User: The target is a SAF domain-containing protein from Myxococcota.

Target sequence: MRSPMARPGAGLTLATLLALVASPAEATISEALSLNELVRQSEQILLVTCVGEETLRDDRDRIVTDYAIQVDEVSRGTAQPGQTLTLRRLGGELGDLGMRIEGEPRLVPGERYVVFVYAVGGVLRPVGMSQGVLPVTSEAGALMVHPGGTGLALVLRGPDGRLAPAPAALQHEEPWERLRERLDAVRGAP

Starting minibinder: MEYPTVTGVELKEDGILVVKLSDDREVSVDLSKPEEEIYIVKLDDNISVYVEPDKFGNIPAGVIYK

Backbone model:
């Protein structure tokens, strides 16, 4: 259901991509989101621990994987620490059938993530596919947030209308405490 | 059995998405006809390519396998 978003020149928009992308080995074309854009598109921004994983068919008969995520901290949104929510991504294996979509986020039970999410159909979806799921590691008692966007060919449209490679919102790891201050600053902007 | 993965994509000016696979096969998907939400192109009895452009500017591309 995407017809309302189609502009009169939708085909022309798709046709403006530049020459052959010399591969990184990543497959999904995704518009790069700045940190400000990630925040603006998110209903909730949470530090979470993945506590479970289940692959199933959704109501459109697609193979999806649901992650149970337990909220550790809330930067934005109505969730509460300790609450468990469901984050859905496309793909997974179910019986003898599998589906692998490059650029969908993959979470590992026991690991932590900063997630930028919105709600659809009773579950959470990441903003920008893997751009909205940032891995977090613990290093000497401090939480370090790592760049997202795994599996994506990130692009932006230049002033000439052509798509060109673009960087991720985070280009290198940084402490969660520092990222959280940056996220709070966006919230304060007009 | 091993299955191919998507290793690269190119969206051409005419709206054709070329999907490259790890086994050196290429598949073309015509995205210029916006009436489709999900595109599935069968390659053989075990492998299909899946493409689902979304309203946020992403073009998820991947492989369905048996």
């Amino acid at each position: 259901m995407r017809s309302p978003m189609a502009r009169p020149g939708a085909g022309l928009t798709l046709a403006t991509l530049l020459a052959l992308v010399a591969s990184p080995a990543e497959a999904t074309i995704s518009e790069a989101l700045s940190l400000n854009e990630l925040v603006r598109q998110s209903e909730q921004i949470l530090l979470v621990t993945c506590v479970g994983e289940e692959t199933l068919r959704d109501d459109r008969d697609r193979i999806v994987t649901d992650y149970a995520i337990q909220v550790d901290e809330v930067s934005r949104g109505t969730a509460q620490p300790g609450q468990t929510l469901t984050l859905r991504r496309l793909g997974g294996e179910l019986g003898d059938l599998g589906m692998r979509i490059e650029g969908e986020p993959r979470l590992v039970p026991g690991e932590r993530y900063v997630v930028f999410v919105y709600a659809v159909g009773g579950v959470l979806r990441p903003v920008g596919m893997s751009q909205g799921v940032l891995p977090v590691t613990s290093e000497a008692g401090a939480l370090m947030v790592h760049p997202g966007g795994t599996g994506l060919a990130l692009v932006l449209r230049g002033p000439d209308g052509r798509l060109a490679p673009a960087p991720a919102a985070l280009q290198h790891e940084e402490p969660w405490e520092r990222l959280r201050e940056r996220l709070d600053a966006v919230r304060g902007a007009p | 059995m091993e299955y191919p993965t998507v290793t690269g994509v190119e969206l051409k000016e005419d709206g054709i998405l070329v999907v490259k696979l790890s086994d050196d096969r290429e598949v073309s998907v015509d995205l210029s006809k916006p009436e489709e939400e999900i595109y599935i192109v069968k390659l053989d009895d075990n492998i299909s390519v899946y493409v689902e452009p979304d309203k946020f500017g992403n073009i998820p591309a991947g492989v369905i396998y048996k």

All structures and binding outcomes here come from computation, not from experiment.

What does T7S/E36D do to the binder?

Model: It is predicted to boost binding and becomes the baseline. Position 7, in strand 1, only grazes the target, and loop position 36 makes no lasting contact before or after. Binder G57 gains a backbone hydrogen bond with target E31, so the benefit may be indirect.

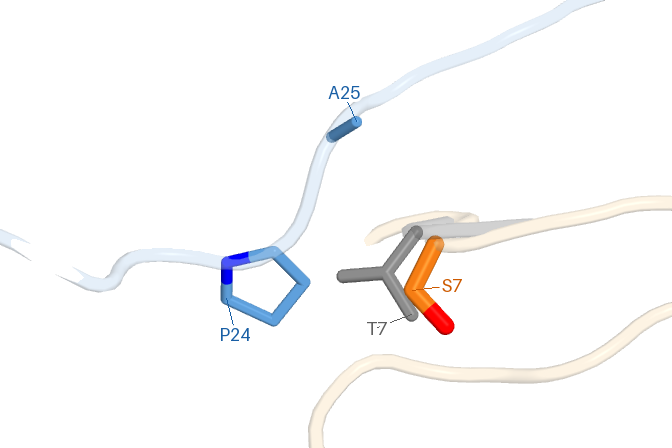
T7S is shown near target P24 and A25, with the old side chain gray, the new one orange and target residues blue. Dashes in these pictures mark polar contacts in a single prediction; the text counts only contacts that most of the models share.

User: What about P60H/A61V, leading into strand 6?

Model: This mutant comes out behind in the prediction. H60 keeps proline's contact with target M129 and adds target L90 and E104, but V61 loses the backbone hydrogen bond to target T28. The binder shifts and gives up links to target R60 and E31, which may outweigh the gains.

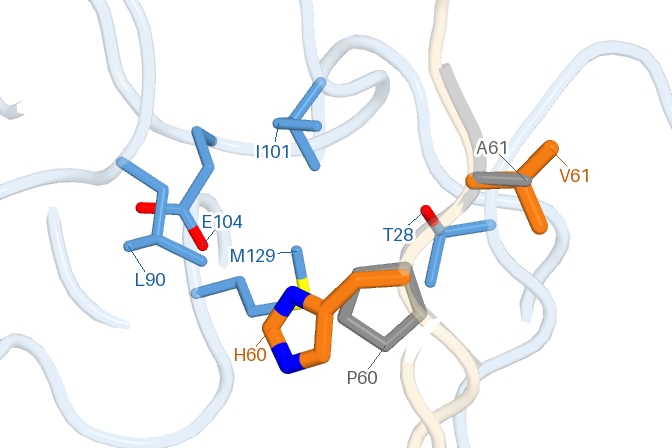
P60H/A61V is shown near target T28, L90, E104 and M129, with the old binder overlaid on the new pose.

User: And F56K/Y65S?

Model: Predicted affinity is much lower. In strand 6, Y65 lies against target E93, G98 and M99 and hydrogen-bonds to E93, whereas little serine keeps only the backbone bond to G98. Loop position 56 makes scant contact either way, making the missing tyrosine the likelier cause.

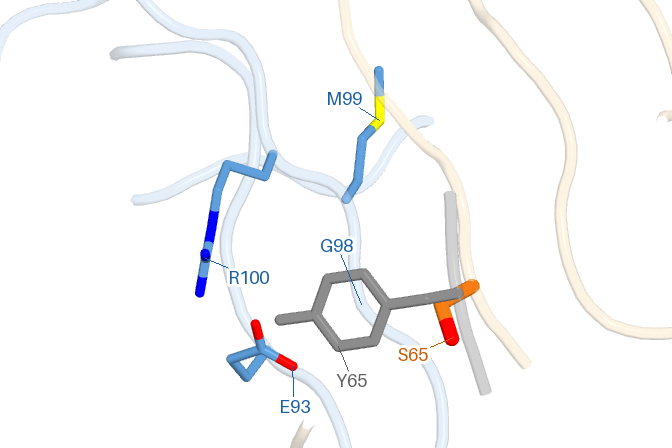
Y65S is shown with target E93, G98, M99 and R100.

User: How does E13W/Y50W fare?

Model: It is a far poorer predicted binder, with no reliable placement on the target. Loop residue E13 loses the charge that pairs with target R162. In strand 5, tryptophan may be too bulky where Y50 meets target M99 and I101.

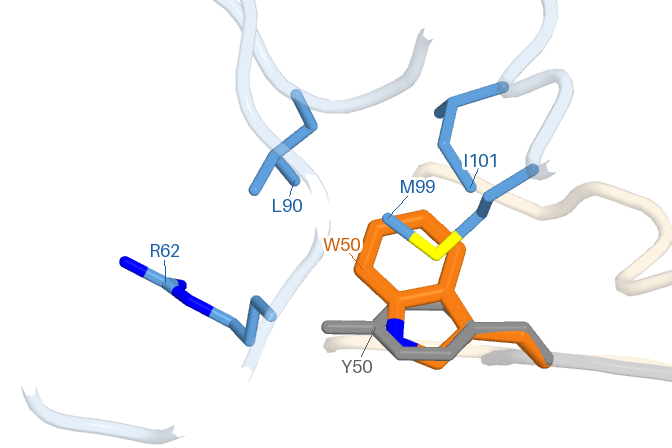
Y50W is overlaid on the baseline pose near target L90, M99 and I101.

User: What happens with N58F/Y65V?

Model: It is expected to hurt badly, and the binding geometry becomes uncertain. Phenylalanine cannot reproduce the side-chain hydrogen bonding of loop residue N58, which engages target S30, and valine lacks the ring and hydroxyl of Y65. Either loss could matter.

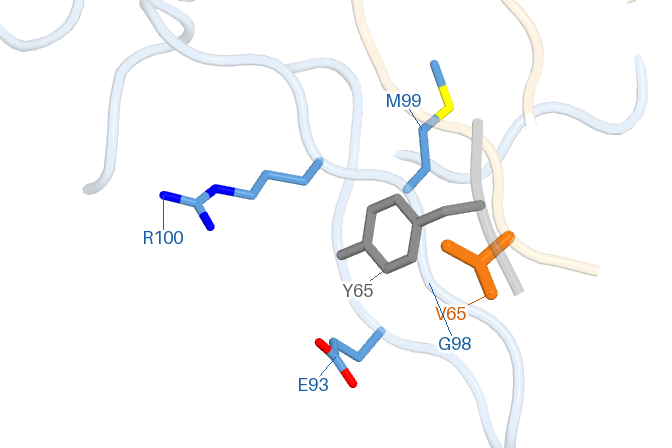
Y65V is shown beside target E93, G98 and M99.

User: What about S7P/L11H/Y65E?

Model: This is predicted to diminish binding sharply, leaving no dependable pose. Proline may distort strand 1, histidine is more polar than the leucine resting on target L163, and E65 could repel target E93.

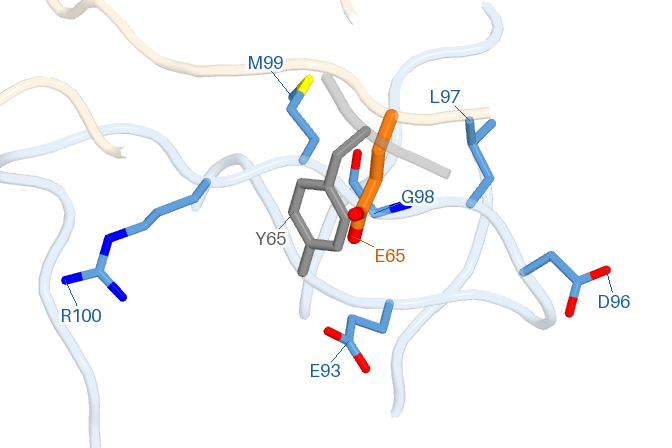
Y65E is overlaid on the baseline pose near target E93, D96 and M99.

User: And G57Y/N58L/A61M?

Model: It comes out far behind in the prediction and cannot be placed reliably. In the baseline, these loop and strand 6 residues hydrogen-bond to target E31, S30, T28 and E102. Larger or greasier side chains may disrupt that close, largely backbone-mediated fit.

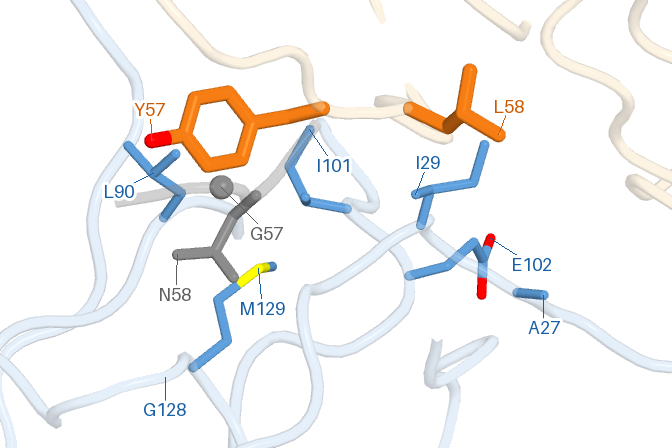
G57Y/N58L is overlaid on the baseline pose near target I29, E102 and M129.

User: What does V9T/F56R do?

Model: This mutant is a better predicted binder and becomes the baseline. In strand 1, threonine preserves valine's packing against target I29 while adding a hydroxyl and a hydrogen bond to the backbone of target A27. R56 settles against target Y118, which phenylalanine only brushes. The pose also shifts, and neither mutation can take sole credit.

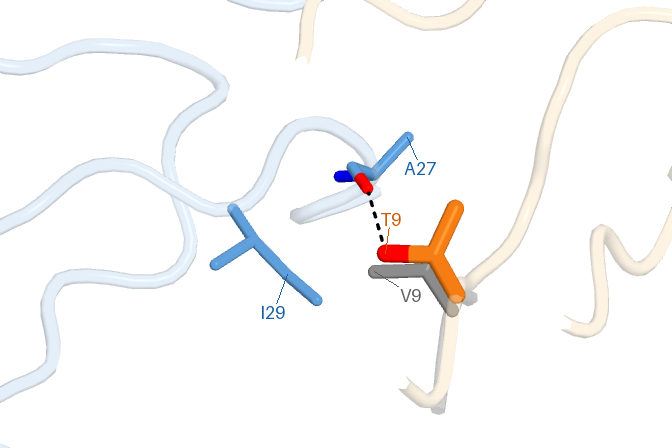
V9T is shown with target A27 and I29.

User: How about L11W/E13I/I64L?

Model: Predicted affinity is far lower. Positions 11 and 13 let go of target L163 and R162, and binder T9 and G57 lose their hydrogen bonds to the target. L64, in strand 6, still rests on target M99, which suggests the trouble lies more with the other two mutations.

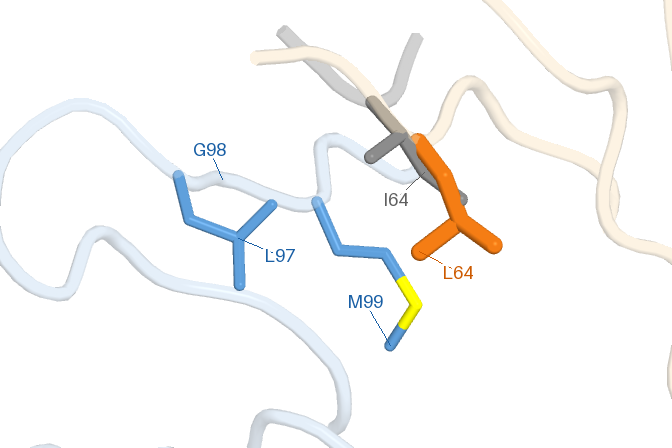
I64L is shown beside target L97, G98 and M99.

User: And E13A/A61E?

Model: The pair is expected to hurt greatly. A13 cannot form the salt bridge with target R162, and E61 leans on target T28 without alanine's backbone hydrogen bond. That packing seems a poor exchange for the polar links.

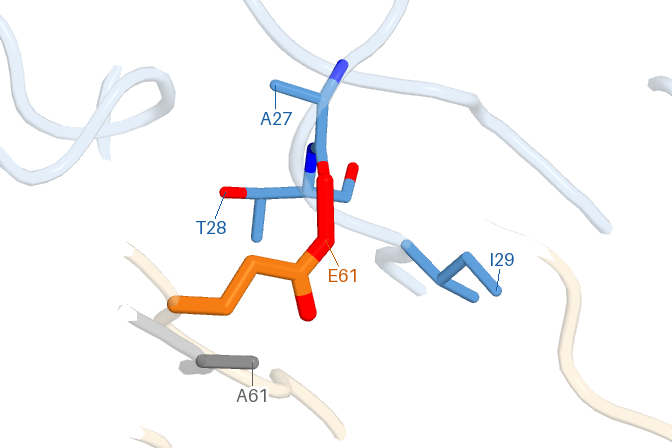
A61E is shown with target A27, T28 and I29.

User: What happens with G8F/R56D?

Model: It is a poorer predicted binder. Position 8, in strand 1, stays at the fringe of the interface despite its new ring. Aspartate loses arginine's contact with target Y118, perhaps because it is too short, and binder I38 comes away from target R62.

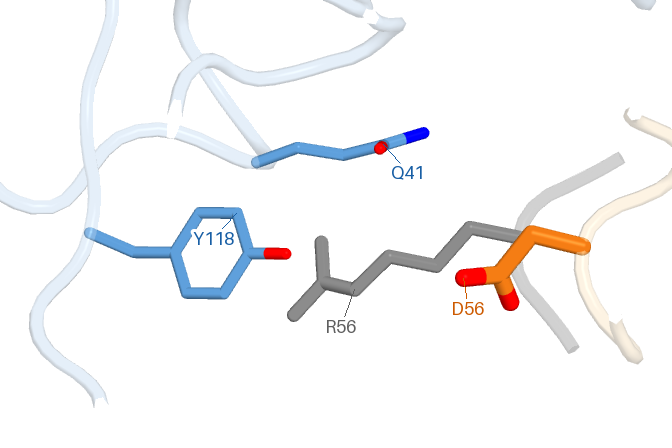
R56D is shown near target Q41 and Y118.

User: What about G8K/E52Q/K66R?

Model: It comes out ahead in the prediction and is carried forward as the baseline. At the binder's end, R66 forms a salt bridge with target D96, which lysine only skims. Loop residue Q52 trades glutamate's salt bridges with target R60 and R62 for a hydrogen bond to R62. K8 makes little contact, but neighboring T9 gains a backbone-to-backbone bond with target A27 while losing its packing there. The new bonds plausibly outweigh the losses, though no mutation is isolated.

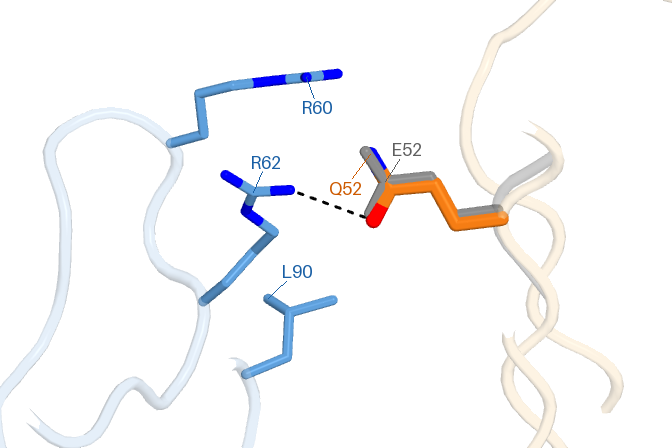
E52Q is shown with target R60, R62 and L90.

User: How does L17K/Y65H fare?

Model: It is predicted to diminish binding severely. H65 holds on to target G98 but loses E93 and M99, suggesting that a smaller ring cannot stand in for tyrosine. In strand 2, K17 loses leucine's faint contact with target I29, and binder T9 also loses its bonds to target A27.

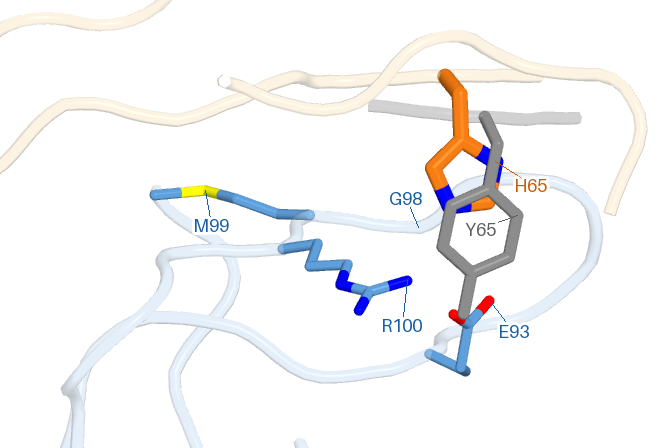
Y65H is shown beside target E93, G98 and M99.

User: And S7G/I64A?

Model: This mutant falls far behind in the prediction. Alanine gives up isoleucine's hydrophobic packing against target L97 and M99, and binder Y65 loses M99 too. Position 7 remains peripheral, although glycine might loosen strand 1.

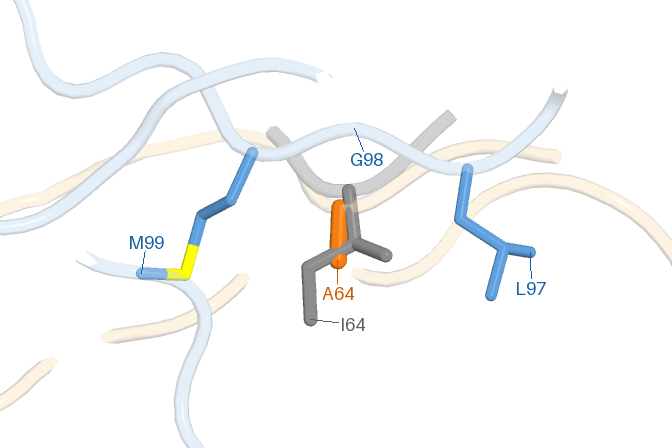
I64A is shown with target L97, G98 and M99.

User: What does I64S/Y65E/R66K do?

Model: Predicted affinity is much lower, and no trustworthy pose emerges. Polar side chains replace those covering target L97 and M99, probably a poor match for that greasy surface. The return to lysine may also forfeit the salt bridge with target D96.

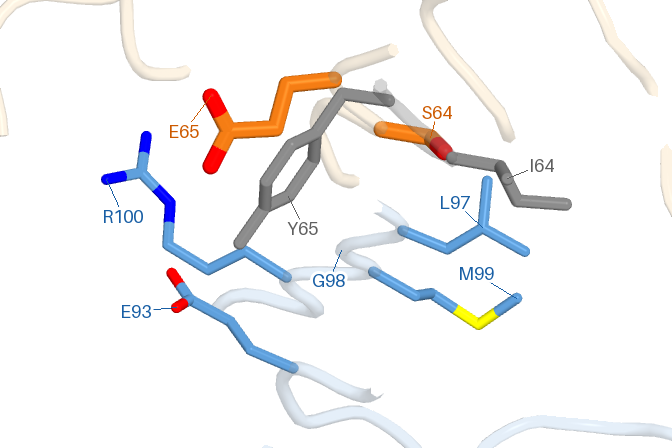
I64S/Y65E is overlaid on the baseline pose near target E93, L97 and M99.

User: How about E37M/I59L/R66L, all in loops?

Model: It is a much poorer predicted binder, with no settled placement. The mutations remove the charges paired with target R60 and D96 and reshape the side chain against target I29. Their effects cannot be separated.

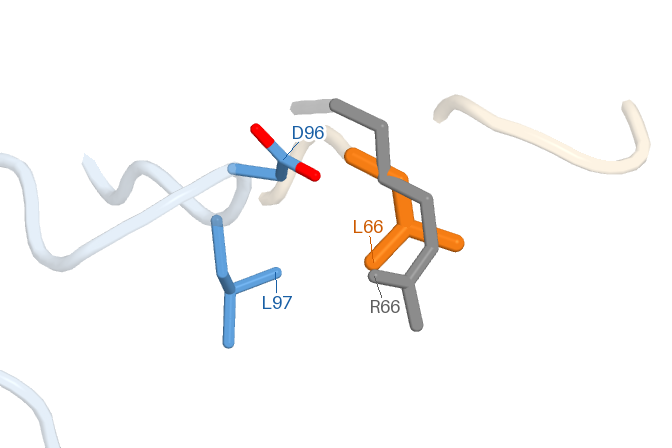
R66L is shown near target D96 and L97.

User: And E13M/L17F?

Model: This is expected to hurt. M13 lies against target G161 and R162, but that apparently does not make up for glutamate's salt bridge. F17, like leucine, hardly reaches target I29, and binder T9 loses its backbone-to-backbone bond with target A27.

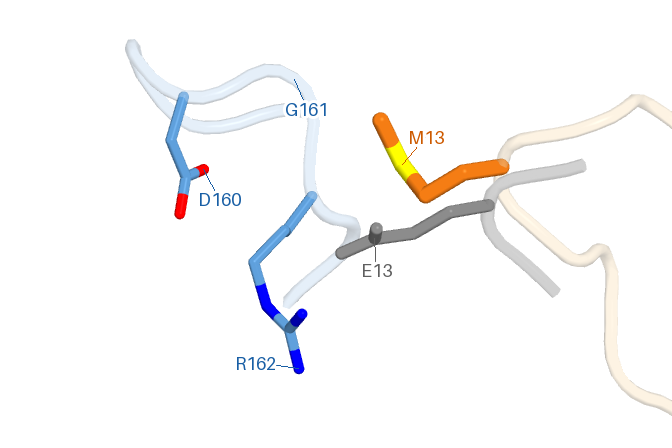
E13M is shown with target D160, G161 and R162.

User: What happens with S7T/Y50R?

Model: Predicted binding is about unchanged, so the baseline stays. Position 7 still only grazes the target. R50 keeps tyrosine's contact with target M99 but loses L90 and I101, while binder I38 and Q52 release target R62. The contacts do not explain why these losses cost so little.

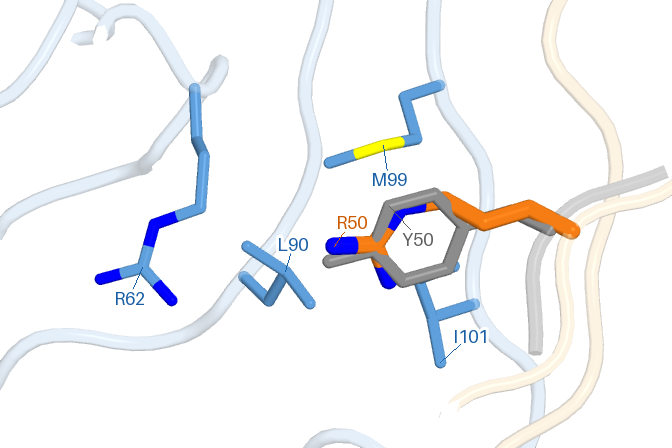
Y50R is shown beside target R62, L90, M99 and I101.

User: Which design is best overall?

Model: The one carrying T7S/G8K/V9T/E36D/E52Q/F56R/K66R. It is a far better predicted binder than the start, with a confidently modelled interface.

Its sequence: MEYPTVSKTELKEDGILVVKLSDDREVSVDLSKPEDEIYIVKLDDNISVYVQPDKRGNIPAGVIYR

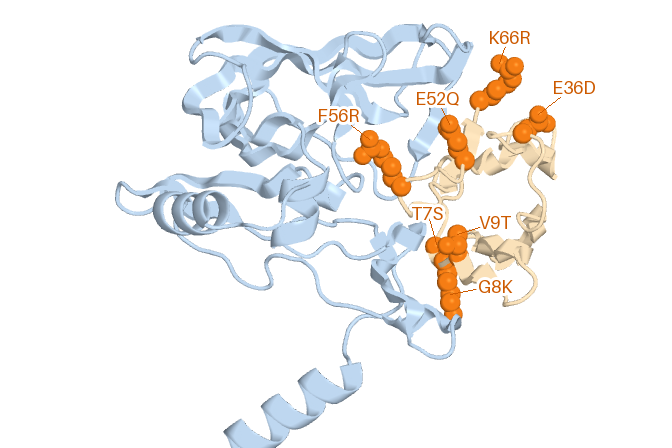
The whole complex shows the target in pale blue and the binder in pale orange, with side chains changed from the start as orange spheres.

User: What does this target want from a binder?

Model: The predictions favor backbone pairing supported by well-fitted side chains. Binder G57 and I59 pair with target E31 and I29, while binder A61, V63 and Y65 pair with target E102, R100 and G98. Along this stretch, they favor small residues at 57 and 61, a hydrogen-bonding asparagine at 58, a sizeable hydrophobic residue at 64 against target L97 and M99, and tyrosine at 65 to reach target E93.

Around that core, the favored binder has threonine at 9 for target A27, leucine at 11 for target L163 and arginine at 56 for target Y118. Acidic residues at 13 and 37 meet target R162 and R60, and arginine at 66 meets target D96. Binder position 50 appears to accept tyrosine or arginine.

The predictions argue against shrinking 64, replacing Y65, crowding 57, 58 or 61, and removing the charges at 13, 37 or 66. Because every mutant combines mutations, each of these preferences is an inference.